# Antibody substitutions around a loop proline of a PLP-dependent transferase

A loop proline, ringed by side chains from both antibody chains, marked the binding site on the target, a PLP-dependent transferase from Coriobacteriales. Neighboring helices and the target's C-terminal tail bordered it. All structures and binding effects described here were predicted by computation, and none was measured in a laboratory.

Target sequence: MTVSNDNNLGPLLPAGGGGPSLSALAALRRETDVAVWRRVSDVAQTCAKYLTCHPAVLAVRYPGLTTDASYQEASCTLEGGFGPLVDVCLARDGSWMRYDARHAIGDAREEVLRLERALGTL

Starting antibody Fv: VH: QVQLVQSGAEVKKPGASVKVSCKAFGYTFTDYLIHWVRQAPGQGLEWVGWIYPKYGRTKYAQKFQGRVTMTRDTSISTAYMELSRLRSDDTAVYYCARSLVADGERGLEVWGQGTMVTVSS VL: DIQMTQSPSSVSASVGDRVTIACRASQDTLGFLNWYQQRPGKAPQLLIYAASSLQSGVPSRFSGSGSGTDFTLTINSLQPEDFATYYCQQGALYTLTFGGGTKLEIK

A model of the two together, with the target as the first chain:
Amino acid sequence: MTVSNDNNLGPLLPAGGGGPSLSALAALRRETDVAVWRRVSDVAQTCAKYLTCHPAVLAVRYPGLTTDASYQEASCTLEGGFGPLVDVCLARDGSWMRYDARHAIGDAREEVLRLERALGTL
Amino acid sequence: QVQLVQSGAEVKKPGASVKVSCKAFGYTFTDYLIHWVRQAPGQGLEWVGWIYPKYGRTKYAQKFQGRVTMTRDTSISTAYMELSRLRSDDTAVYYCARSLVADGERGLEVWGQGTMVTVSS
Amino acid sequence: DIQMTQSPSSVSASVGDRVTIACRASQDTLGFLNWYQQRPGKAPQLLIYAASSLQSGVPSRFSGSGSGTDFTLTINSLQPEDFATYYCQQGALYTLTFGGGTKLEIK
């Protein structure tokens, strides 16, 4: 029996393609320390900006991107940052993956490099 | 052994288009970005854009948006840059250069010999 | 786009001198900063990548330093073959920007 993670790509896990849910992010925000929320939101913001430019990425969903459909609503409803979840559409097959900055093992630079290595295998 | 070989010099009139080729040797063409960089006589380097041959995806410097088209033919390991509506200030040497995709911020490690494009009335 | 300011635009120096060239970015590059040497009539050659990593085959008299927005290239004990033009280049967000260049001339 295949495990649920067998389509994983480094720090990227399969996702549904609708982008991070604002209601789920709001719930997560309520459960998360303010300083931690700022830290993971800053990492995610940086990673999302880089991923929008990556040659192997078709699209990115992150509510902190001014071009994202959720930006206006998220900027009014999330405090202290736009959260840790970045969704990425792969050029390889059009599938969606999710990056979760709560699992970051380094700072924003290190996470960008980790994502670049994972996507470079494509 | 890894090398990029470009097409020969071109002389064009204002308003015309030019298409420069860049053939790759000694490596897997689809695994690396191909960048185009130009240099007007006596001037500095100016990035034009990149193509990722695996998917044909491109990114162009804002200055060239709408005038440049980058393509590739993976069957002959060749990248192309076409610049349209040429002006006299497009006169430059046009280089192709290779970078990594996954650590693509490691610079332009292999360069073609350059192609002189002269635009004169 | 990130703007790159390179200084000086030219420098005259003698063999054996130490030369330092500065490069400033308009915003954080995450250290994705490269240096190139270009001899007259030749294509540029990569010297330094990722701010401070020496490209294979480049002499150890070349070094790079800096982070964030401020970077330097240093040439210790200048040699005759080092008279060339030097460019910094940032590649953050898969968008490349070159500095204006520094022409190093023999005094």

Numbering is sequential along each chain, and antibody residues are labeled VH or VL. In the starting model, VH L33, W50, Y52 and V101 and VL Y94 surrounded the proline, target P55. Each variant was made from and compared with the incumbent, the best design up to that point.

## 1. VH Y55V

VH Y55V, in CDR-H2, ranked worse than the starting design. The tyrosine had rested against target A56, A91 and R92 and hydrogen-bonded to the backbone of target L122. Valine kept only the contact with A91, while nearby VH R57 rearranged its bonds to the target backbone. The shorter side chain probably could not bridge the loops and the tail.

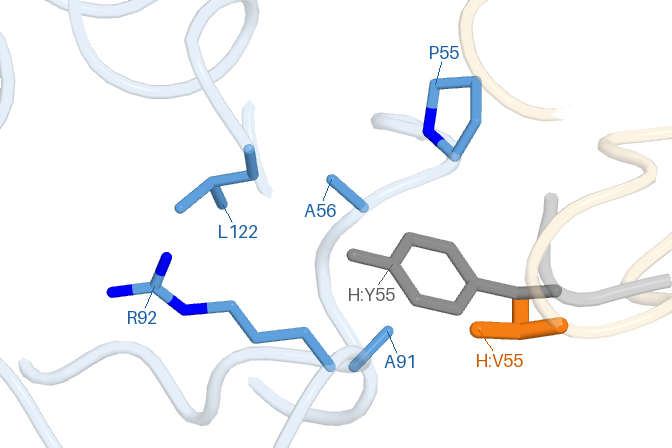
VH Y55V with target P55, A56, A91, R92 and L122, showing the old side chain in gray, the new one in orange and the target residues in blue. Only one of the repeated predictions is pictured each time, with dashes for its possible hydrogen bonds; only those that persist from model to model count as bonds in the text.

## 2. VH D103R + VL Y94F

The calculation disfavored VH D103R + VL Y94F. In CDR-H3, arginine removed a negative charge close to target E116 but bonded to that residue only through the backbone. In CDR-L3, phenylalanine gave up hydrogen bonds to target H54 and E116 and gained contact with target Y50. VL F32 also lost target Y50 and V112, and VL L93 lost target K49. This variant alone could not separate the effects of the two substitutions.

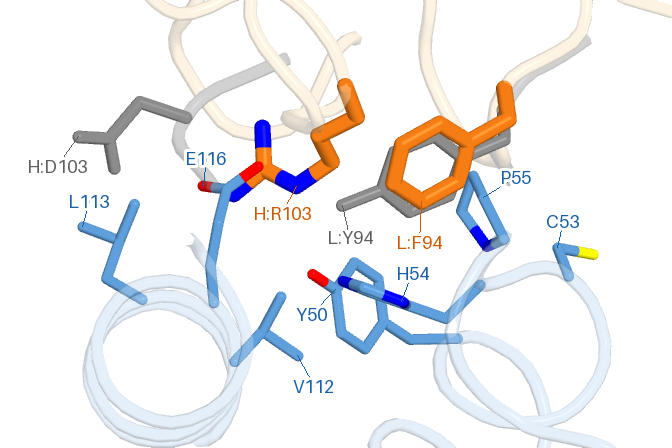
VH D103R + VL Y94F with target Y50, C53, H54, P55 and E116.

## 3. VH Y55I

VH Y55I was predicted to bind worse. Isoleucine merely grazed target P55 and A91, losing the tyrosine's broad contact and its bond to the target L122 backbone. As with valine, a branched aliphatic group appeared to be a poor replacement for a long, hydroxyl-tipped aromatic side chain.

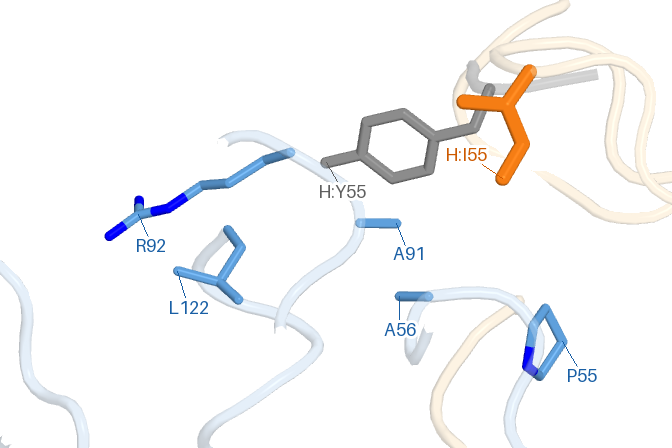
VH Y55I with target P55, A56, A91, R92 and L122.

## 4. VL L93V + VL Y94T

VL L93V + VL Y94T was predicted to be severely damaging. The leucine had lain along target K49, Y50 and C53, while the tyrosine had covered target C53, H54 and P55 and bonded to H54 and E116. Both replacements only brushed C53. Shortening these neighbors together probably stripped CDR-L3 of its fit against the end of the helix.

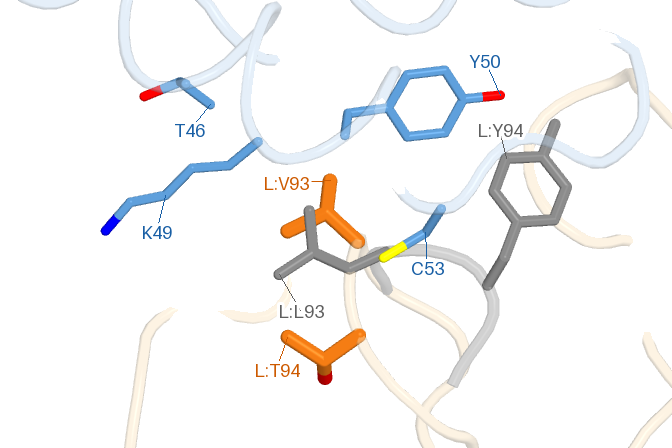
VL L93V + VL Y94T with target T46, K49, Y50 and C53, the old binder laid onto the new pose.

## 5. VH W50P + VH R57Y

VH W50P + VH R57Y ranked far worse. The tryptophan had leaned on target P55, and the arginine had touched target L58 and hydrogen-bonded to the backbone of target P55 and V57. The variant could not be placed reliably on the target, so its new contacts were unknown.

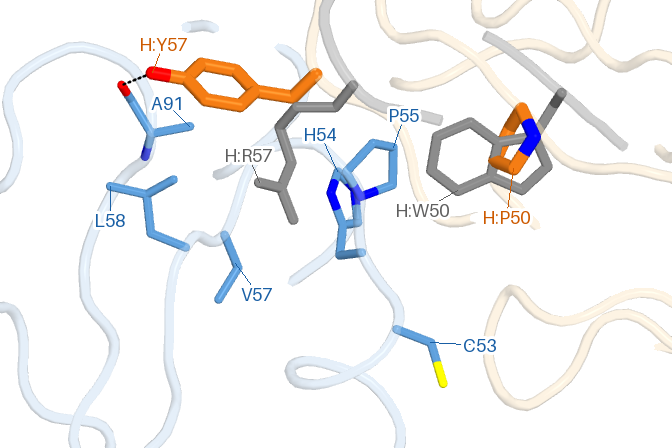
VH W50P + VH R57Y with target C53, H54, P55, V57, L58 and A91.

## 6. VH R57Y

With VH R57Y alone, the antibody was expected to be a much weaker binder. Its position on the target was again uncertain, so this substitution sufficed for a large loss. Arginine can donate hydrogen bonds to several backbone carbonyls at once, an arrangement that tyrosine probably could not reproduce.

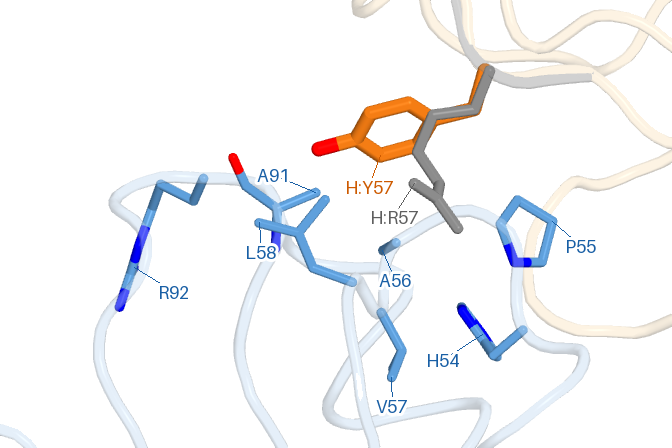
VH R57Y, laid onto the earlier design's pose, with target P55, A56, V57 and L58.

## 7. VL Y94F

VL Y94F alone ranked better and replaced the starting design as the incumbent. The ring stayed against target C53, H54 and P55 and added Y50, although the bonds to target H54 and E116 disappeared. VH D103 also reached target Y50, while VL F32 lost target Y50 and V112. The hydroxyl's bonds may not have repaid the cost of burying a polar group. By comparison, VH D103R emerged as the likely liability in variant 2.

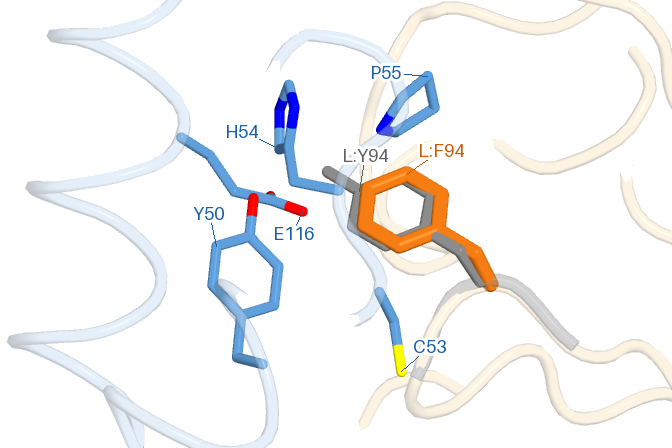
VL Y94F with target Y50, C53, H54, P55 and E116.

## 8. VL F94V

VL F94V was strongly disfavored by the calculation. Where phenylalanine had spanned target Y50, C53, H54 and P55, valine made only a glancing contact with C53. Hydrophobicity alone therefore seemed insufficient, and the position probably needed the reach and flat face of a ring, consistent with the threonine in variant 4.

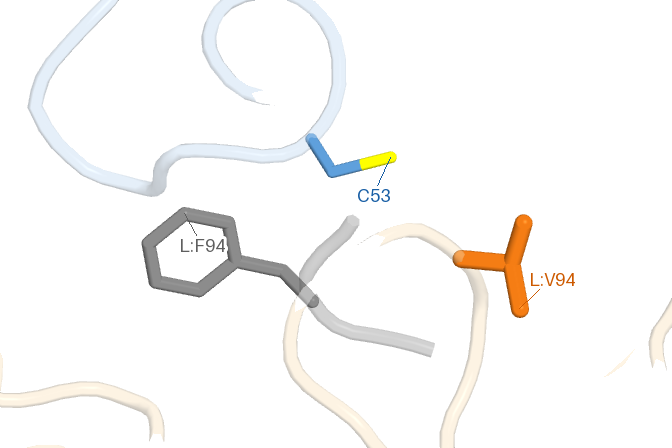
VL F94V with target C53, the old binder laid onto the new pose.

## 9. VH Y52H + VH R57Y

VH Y52H + VH R57Y was predicted to bind far worse. In the incumbent, VH Y52 met target P55 and A56 and bonded to the target L122 backbone, while VH R57 held the backbone of the proline loop. No dependable arrangement emerged for the variant. Because VH R57Y had already been highly damaging alone, the histidine's effect remained unresolved.

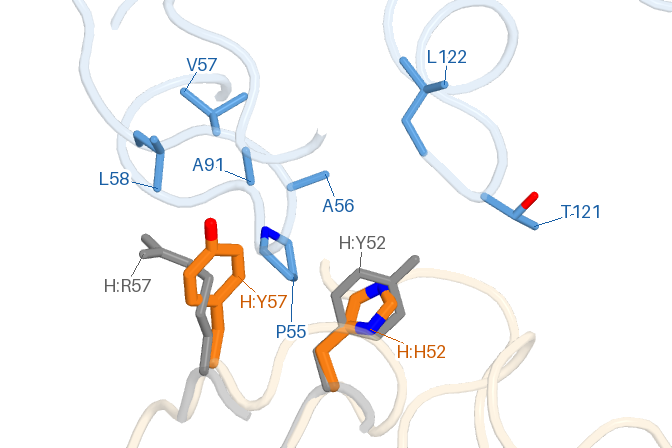
VH Y52H + VH R57Y, laid onto the earlier design's pose, with target P55, A56, V57, T121 and L122.

## 10. VH L33I

VH L33I, in CDR-H1, ranked worse than the incumbent. Leucine and isoleucine both sat against target P55, so the contacts did not explain the difference.

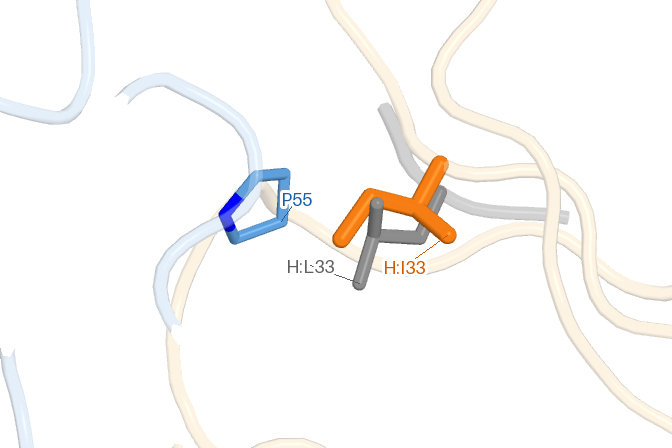
VH L33I with target P55.

## 11. VH W50L

VH W50L was predicted to be damaging. Unlike tryptophan, leucine made no consistent contact with the target, and VH L33 and V101 lost their contacts with target P55 as well. The large indole may have both covered the proline and supported the neighboring side chains around it.

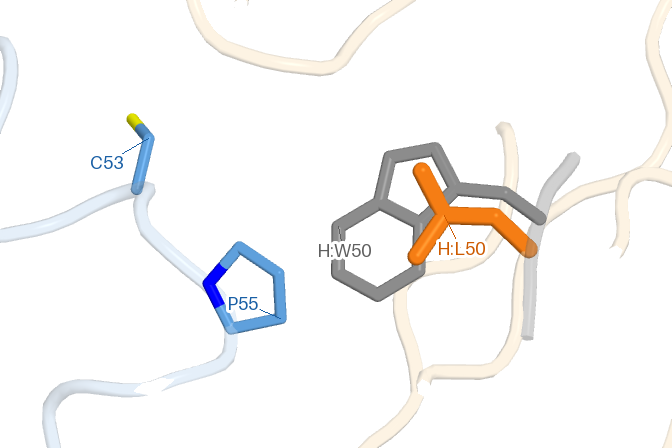
VH W50L with target C53 and P55.

## 12. VH L100P + VH D103G

The calculation favored VH L100P + VH D103G, and both joined VL Y94F in the incumbent. Neither leucine nor proline at VH 100 engaged the target consistently. Glycine at VH 103 lost the aspartate's contact with target Y50 but kept the backbone hydrogen bond to target E116. Removing a carboxylate near that glutamate may have eased repulsion, and proline or glycine may have encouraged a suitable CDR-H3 shape. Neither substitution was tested alone.

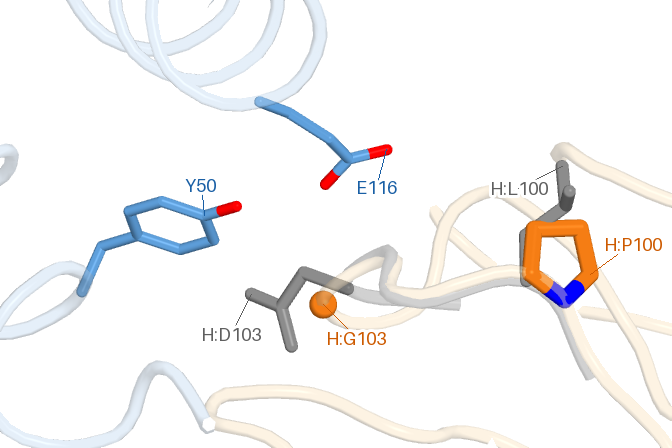
VH L100P + VH D103G with target Y50 and E116.

## 13. VL A92W

VL A92W, in CDR-L3, was predicted to be advantageous and was carried forward. Alanine had made no lasting contact, whereas tryptophan reached target T46, Y50 and V112. VH V101 also gained contact with target H54. The indole probably helped by covering a largely nonpolar patch formed by two helices.

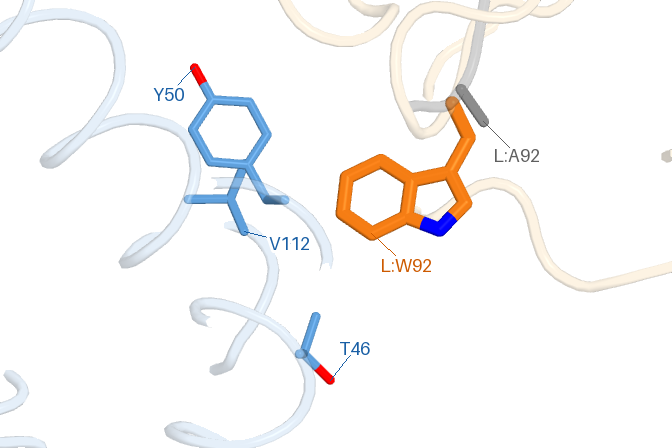
VL A92W with target T46, Y50 and V112.

## 14. VH R57D + VH A102V

The VH R57D + VH A102V variant was expected to be a weaker binder. Aspartate still touched target P55 but lost the arginine's bonds to the backbone of target P55 and V57. Valine at VH 102 contacted target E116, as alanine had. Elsewhere, VH Y52 gained target A56 and VH V101 lost target H54. Losing the hydrogen-bond donor was a plausible cause, although the valine's contribution was not isolated.

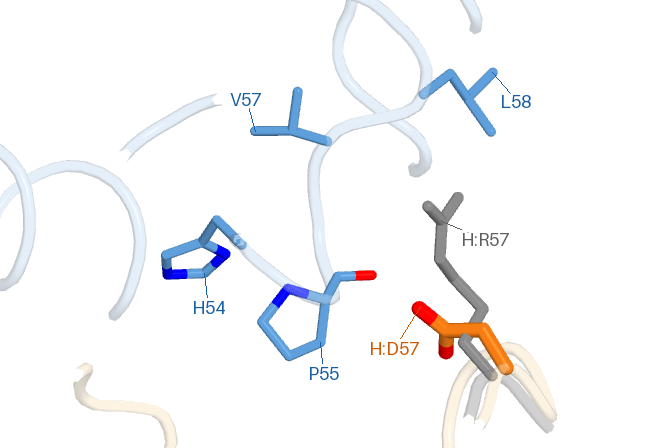
VH R57D with target H54, P55, V57 and L58.

## Final design and preferences of the site

The best design combined VH L100P + VH D103G + VL A92W + VL Y94F. It ranked far better than the starting design, and its interface was predicted with confidence.

Final antibody Fv: VH: QVQLVQSGAEVKKPGASVKVSCKAFGYTFTDYLIHWVRQAPGQGLEWVGWIYPKYGRTKYAQKFQGRVTMTRDTSISTAYMELSRLRSDDTAVYYCARSPVAGGERGLEVWGQGTMVTVSS VL: DIQMTQSPSSVSASVGDRVTIACRASQDTLGFLNWYQQRPGKAPQLLIYAASSLQSGVPSRFSGSGSGTDFTLTINSLQPEDFATYYCQQGWLFTLTFGGGTKLEIK

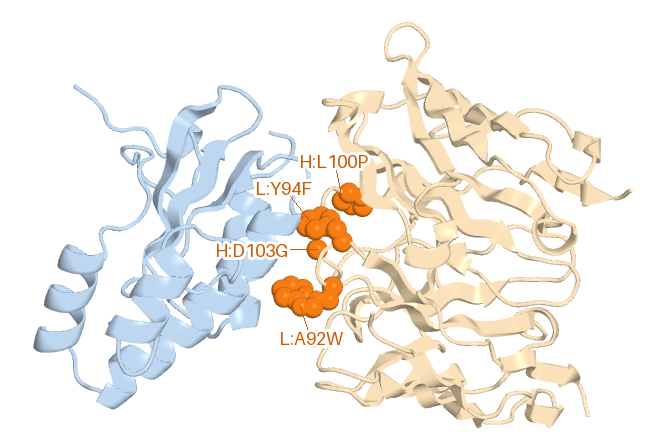
The whole final complex, with the target in pale blue, the binder in pale orange and the side chains that differ from the start as orange spheres.

The predictions favored large rings around target P55 and hydrogen-bond donors facing the nearby target backbone. In VH, this meant tryptophan at 50 against the proline, tyrosine at 55 reaching the tail, and arginine at 57 bonding to the loop. VH Y52 also linked the proline and the tail, though it was never changed alone, and leucine was preferred to isoleucine at VH 33.

In VL, they favored tryptophan at 92 and phenylalanine at 94 against target Y50, with leucine retained at 93. Near target E116, glycine at VH 103 was preferred in combination with proline at VH 100.

The calculations argued against smaller aliphatic residues at VH 50, VH 55 and VL 94, against arginine at VH 103 despite the nearby negative charge, and against replacing VH R57, especially with tyrosine.